The binder covers a patch of Exodeoxyribonuclease III from Campylobacterota where helices bearing aromatic, aliphatic and charged side chains meet largely polar loops. It is a helical minibinder of 84 residues. All structures and binding effects described here are computed, not observed.

Target sequence: MKIATFNVNSINARKDLIKRWLTEKNEVDVIALQEIKCDESKFPFKDFKEIGYECEIFGQKAYNGVAVCSKIPFKEIKKGFQDSFWDTQKRFMQVKIKDINILNVYAPHGEIEGEKHIYKLNFFKKLKEYVLENFDLERDKVCIVGDMNVAKDEIDVWDPELLRETIGFMRDEREVFKDFLSIGLIDLFRECKKDEKGFSWFDYRTAAVWRNEGMRIDYILTSKPLKDKCIDIYVDMWTRKRRTPTPSDHAPVVVEFED

Starting binder, the first lead: SREELFADHIEELKGSGLNKEEVLERAKEFIEEHGPTKSMHEDFEEFLEIAKDLKTREDVIEVFEIFLAEMLPYLIMAEAARNQ

Backbone model:
């Protein structure tokens, strides 16, 4: 099974580029989308159906939103945490496809100091709680994907000295994210590729993509039973290196599991 | 509650008969009085730039309601953390 995660930075702005990528470059079985920036009334279901994907979404107007589009039938669909406070922002959904539980996450961007920072740290605590309540990571095939808005280690940023204590590379962000992983989640890209930077996000304003000046903030986290089935994992730079239409500032991360 | 305060203000704007510019001025006054954080004021400035391109009072009220709804959980979480 081939799974992609992609922060699209508005699905309607990117839909034609994503359709080209899915049909011409990388025909994945499942794509998890973040930052769709629309609700069900504006989501391009028809565009995806035309290329063989059925979609489920948890979206809101203007902000946030997550979706999963699949060529394989959904067995289970849960939108949000089923928690009225946390589900005010549409940042999380889960599906089951065959025997794999796919959790699609758009973590808060945060800020250096203030309420958005507090919200971001507590979002990871909520996510940790949710996973522990719903899954046995020693027995269940769990694949948590998405934009975590945190670079875990110094190798995950292009300049750790410059970026230290900036949004996405703050000590407390990294600590809460590592605490979340500590429940039995494997950072699959880093597990498979110890020395590759694997940056998944590049600022628009600095020509950063051509200078390889980025951050690895888009993840595929797996439970133990799923880790050993990994054939390959990589960042697909094709979309990010397009000029027109303007691409997302993120690139997709792709994993292939055997069988 | 903060949720009720925001909802009441939106209903007041909807029922007010104010034109677009008067709605914007009333929204500014509301944020000045009830916007507790620098981050919310900064995000409100971005709302004001967007609002220049909106045609009707109804569009301005709708986008402002979306803005308030997005900010609300940040403020609630910060308050809950402070009270622990």

Is the Phe47Tyr+Pro73Ala variant predicted to bind less or more avidly than the starting design?

More avidly, and it becomes the current lead. In binder helix 4, Pro73 rests against the target's Phe85, Thr88 and Gln89, while alanine keeps only Phe85. In helix 3, Tyr47 grazes target Tyr63, where phenylalanine had no steady contact. Binder Ile50 also meets Tyr63, and binder Glu70 loses its hydrogen bonds to Gln89. Removing a proline may steady the helix, but neither edit is tested alone.

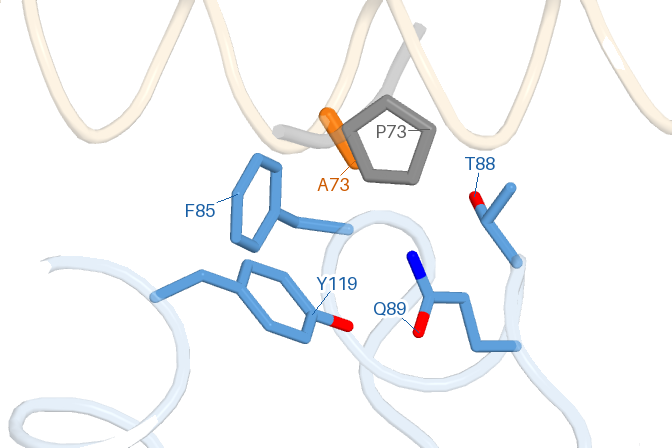
Pro73Ala, with the old side chain gray, the new one orange, and target Phe85, Thr88, Gln89 and Tyr119 blue. These views use one predicted model apiece and draw its polar contacts as dashes; only those that persist from model to model count as bonds in the text.

Could Gly17Asn+Glu70Met give the binder a tighter hold on the target?

Yes, a tighter hold is predicted, and both edits carry forward. In binder helix 4, Met70 gives up glutamate's hydrogen bonds to target Gln60 and Asn64 but still lies against Tyr63 and Gln89. Binder Ile66 gains contact with Gln60, and binder Ala81 with target Ile118. Methionine may be easier to bury here than a charge. Binder loop position 17 has no steady target contact either way, though it could still contribute.

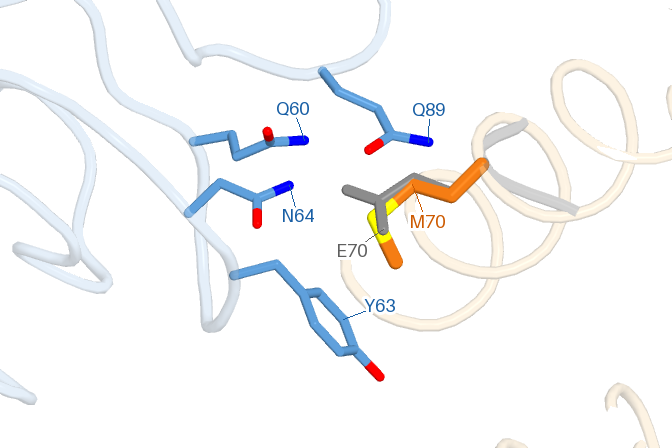
Glu70Met beside target Gln60, Tyr63, Asn64 and Gln89.

For binding, is Asp8Asn an upgrade or a downgrade?

A predicted upgrade, and it joins the current lead. The edit removes a negative charge from binder helix 1. Neither side chain steadily touches the target, so contacts do not explain the gain.

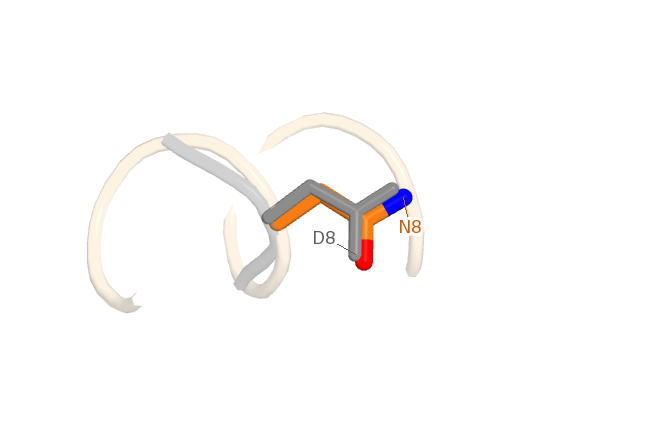
Asp8Asn, with no target residue near enough to draw.

I need a binder at least as good as the current lead. Does Asp43Thr+Ile66Met clear that bar?

No, its predicted binding falls short, and the pair is dropped. In binder helix 3, Asp43's salt bridge and packing with target Lys116 give way to a hydrogen bond from threonine. In helix 4, Met66 keeps isoleucine's contacts with target Lys61 and Tyr63 but loses Gln60. Binder Glu42 also comes near the like-charged target Glu111. Any of these could contribute.

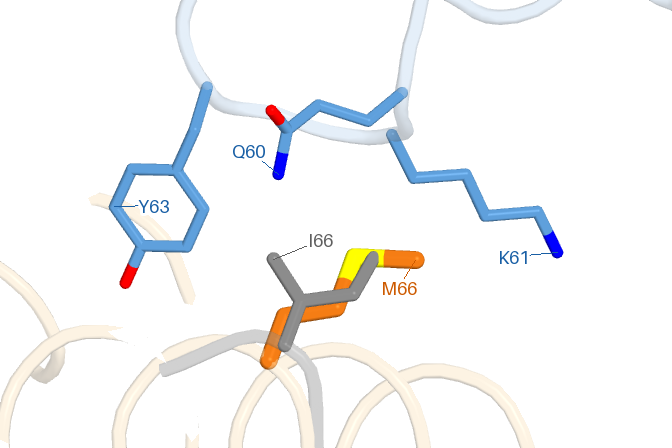
Ile66Met beside target Gln60, Lys61 and Tyr63.

Does binding survive Ile66Glu+Tyr74Lys intact?

No, it is predicted to weaken greatly, and the current lead stands. In binder helix 4, Ile66 lies against target Gln60, Lys61 and Tyr63, while Tyr74 hydrogen-bonds to target Gln89 and nestles among Glu115, Lys116 and Tyr119. After the edits the binder shifts: its Glu66 meets target Asn9 and Tyr204, near the like-charged Asp249, and its Lys74 hydrogen-bonds to target Thr246. Charges probably suit one or both original sites poorly.

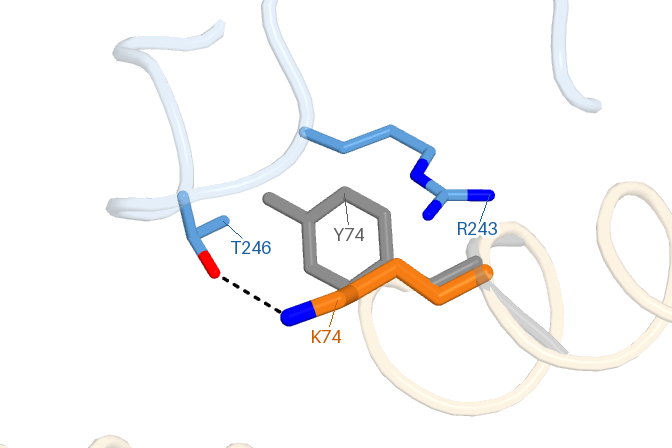
Tyr74Lys with target Arg243 and Thr246, the old binder laid onto the new pose.

If you tried Ala69Phe+Ala73Val, what outcome for binding would you anticipate?

A steep predicted decline, so neither edit is kept. In binder helix 4, Phe69 brushes target Thr88, where alanine had no steady contact. Val73 reaches beyond target Phe85 to Thr88 and Tyr119. The added bulk may crowd the interface, and branched valine suits helices less well than alanine.

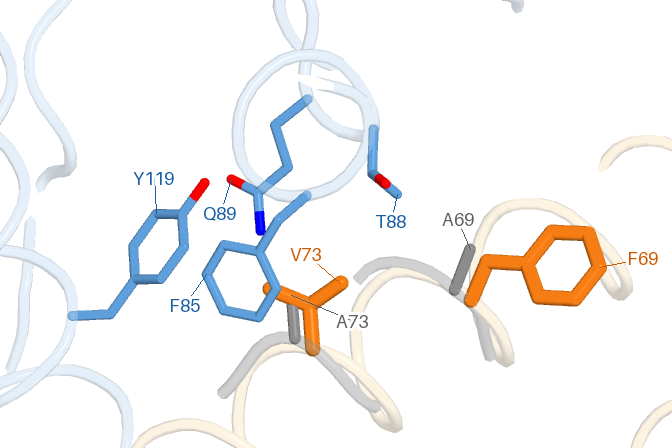
Ala69Phe+Ala73Val beside target Phe85, Thr88, Gln89 and Tyr119.

Does the Phe67Leu variant bind less or more avidly than the current lead?

About equally avidly, by prediction, and the lead stays. In binder helix 4, leucine settles against target Tyr63, which phenylalanine only skims. Binder Val63 also meets that ring, while binder Asp43 loses its packing against target Lys116. These small changes may cancel.

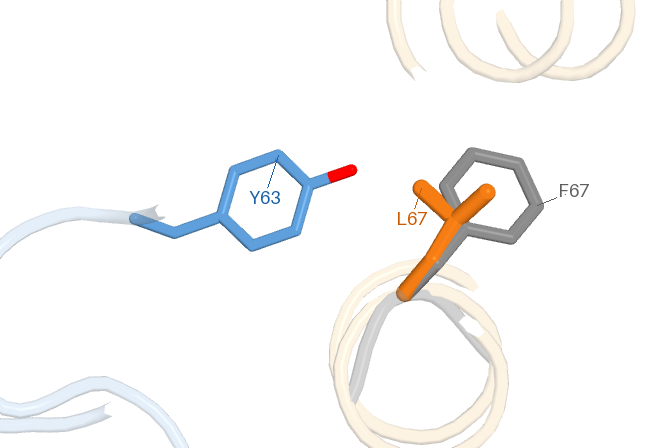
Phe67Leu beside target Tyr63.

Could Ala73Tyr tighten the binder's hold?

No, the modelled hold is much looser, and alanine stays. Tyrosine keeps this helix 4 position's contact with target Phe85 and adds Thr88. As a lone edit, it suggests that there is little room here, and that a large ring hinders the helix from seating.

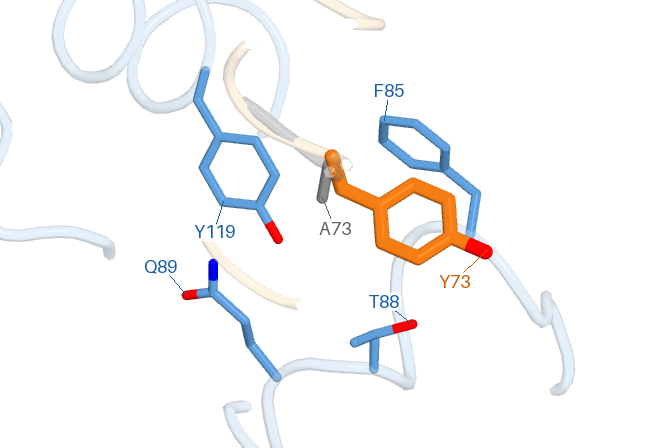
Ala73Tyr beside target Phe85, Thr88, Gln89 and Tyr119.

Is Ser39Arg+Met77Tyr an upgrade or a downgrade for binding?

A large predicted downgrade, and it is set aside. In binder helix 3, Arg39 replaces serine's hydrogen bond to target Glu111 with a salt bridge, while nearby binder Thr37 loses its grip on target Glu115. In helix 4, Met77 fits among target Phe85, Trp86, Ile118, Tyr119 and Asn122, and tyrosine loses the Tyr119 contact. A rigid ring may fit worse than flexible methionine, or arginine may disturb the neighbouring loop.

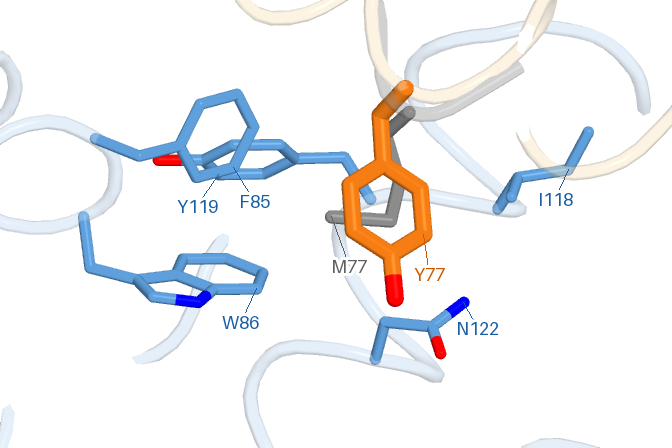
Met77Tyr among target Phe85, Trp86, Ile118, Tyr119 and Asn122.

Does Ile50Phe+Met70Val clear the bar set by the current lead?

No, computed binding falls far short, and both edits are discarded. Binder positions 50, in helix 3, and 70, in helix 4, both let go of target Tyr63, and binder Asp59 loses its salt bridge to target Lys61. Val70 gains a backbone hydrogen bond to target Gln89, and binder Phe67 moves against Tyr63, but these apparently do not compensate.

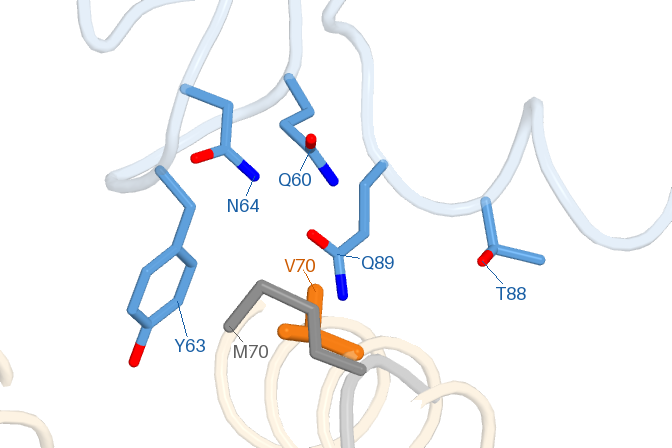
Met70Val beside target Gln60, Tyr63, Asn64, Thr88 and Gln89.

Does binding survive Met40Thr intact?

Yes, essentially intact by prediction, though the edit is not adopted. Both side chains at this binder helix 3 position only graze target Glu115, which may explain the tolerance.

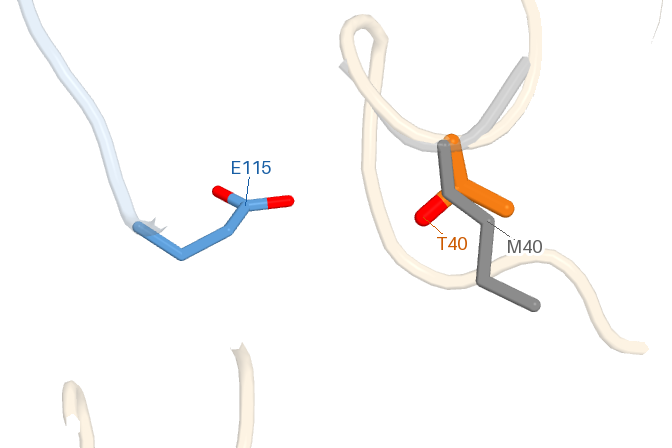
Met40Thr beside target Glu115.

What would you anticipate for binding from Asp59Leu+Ile76Lys?

Essentially no predicted change, so the current lead remains. In binder helix 4, Leu59 trades aspartate's salt bridge with target Lys61 for packing against it. Lys76 lies on target Phe85 as isoleucine does, probably through the hydrocarbon part of its side chain.

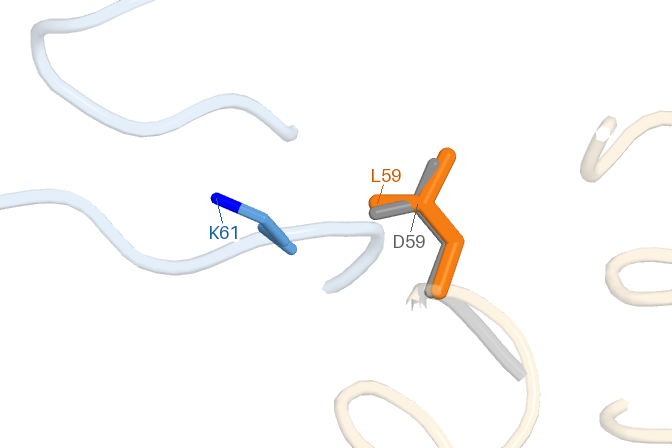
Asp59Leu beside target Lys61.

Would the Asp59Ile+Glu62Pro variant bind less or more avidly?

Far less avidly, by prediction, and it is not kept. Both replaced acids in binder helix 4 form salt bridges with target Lys61. The variant cannot be placed reliably on the target, so its contacts are unknown. Since the variant with Leu59 is tolerated, suspicion falls on proline, which can disrupt a helix, though this trial does not isolate it.

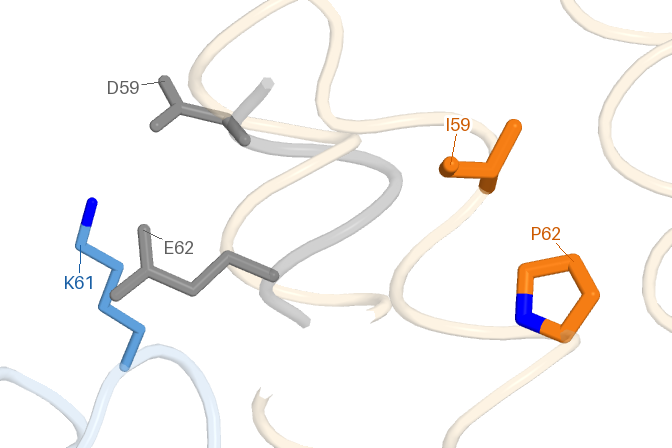
Asp59Ile+Glu62Pro with target Lys61, the variant laid onto the earlier design's pose.

Could Glu62Tyr+Tyr74Trp give a tighter hold?

No, a far looser hold is predicted, and the lead is unchanged. In binder helix 4, Tyr62 still touches target Lys61, but the salt bridges from binder positions 62 and 59 both disappear. Trp74 keeps contact with target Glu115, Lys116 and Tyr119 but loses tyrosine's packing and hydrogen bond with Gln89. Either loss could matter.

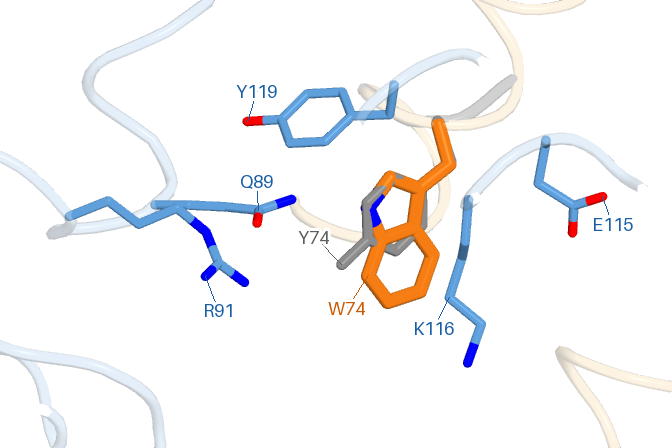
Tyr74Trp among target Gln89, Arg91, Glu115, Lys116 and Tyr119.

Which design comes out best overall?

The one carrying Asp8Asn+Gly17Asn+Phe47Tyr+Glu70Met+Pro73Ala, which is predicted to bind far better than the start.

Its sequence: SREELFANHIEELKGSNLNKEEVLERAKEFIEEHGPTKSMHEDFEEYLEIAKDLKTREDVIEVFEIFLAMMLAYLIMAEAARNQ

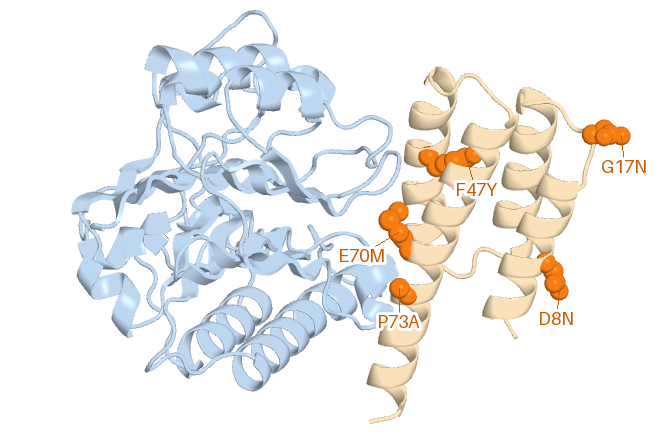
The final complex, with the target pale blue, the binder pale orange, and side chains that differ from the start as orange spheres.

What does this target want from a binder?

The predictions favor an interface carried mainly by binder helix 4, with small Ala73 against target Phe85, Tyr74 hydrogen-bonding to target Gln89, and flexible Met77 in the target's aromatic patch. They favor nonpolar binder Ile50, Ile66 and Met70 around target Tyr63. They also favor polar pairings: binder Asp43 and Glu62 with target Lys116 and Lys61, and binder Thr37 and Ser39 with target Glu115 and Glu111, respectively. Binder positions 40, 59, 67 and 76 tolerate the edits tried.

The clearest thing to avoid is bulk at binder position 73. Paired edits also argue, less directly, against charges at 66 and 74, proline within helix 4, larger rings at 74 or a ring at 77, and giving up packing on target Tyr63 or both salt bridges to target Lys61.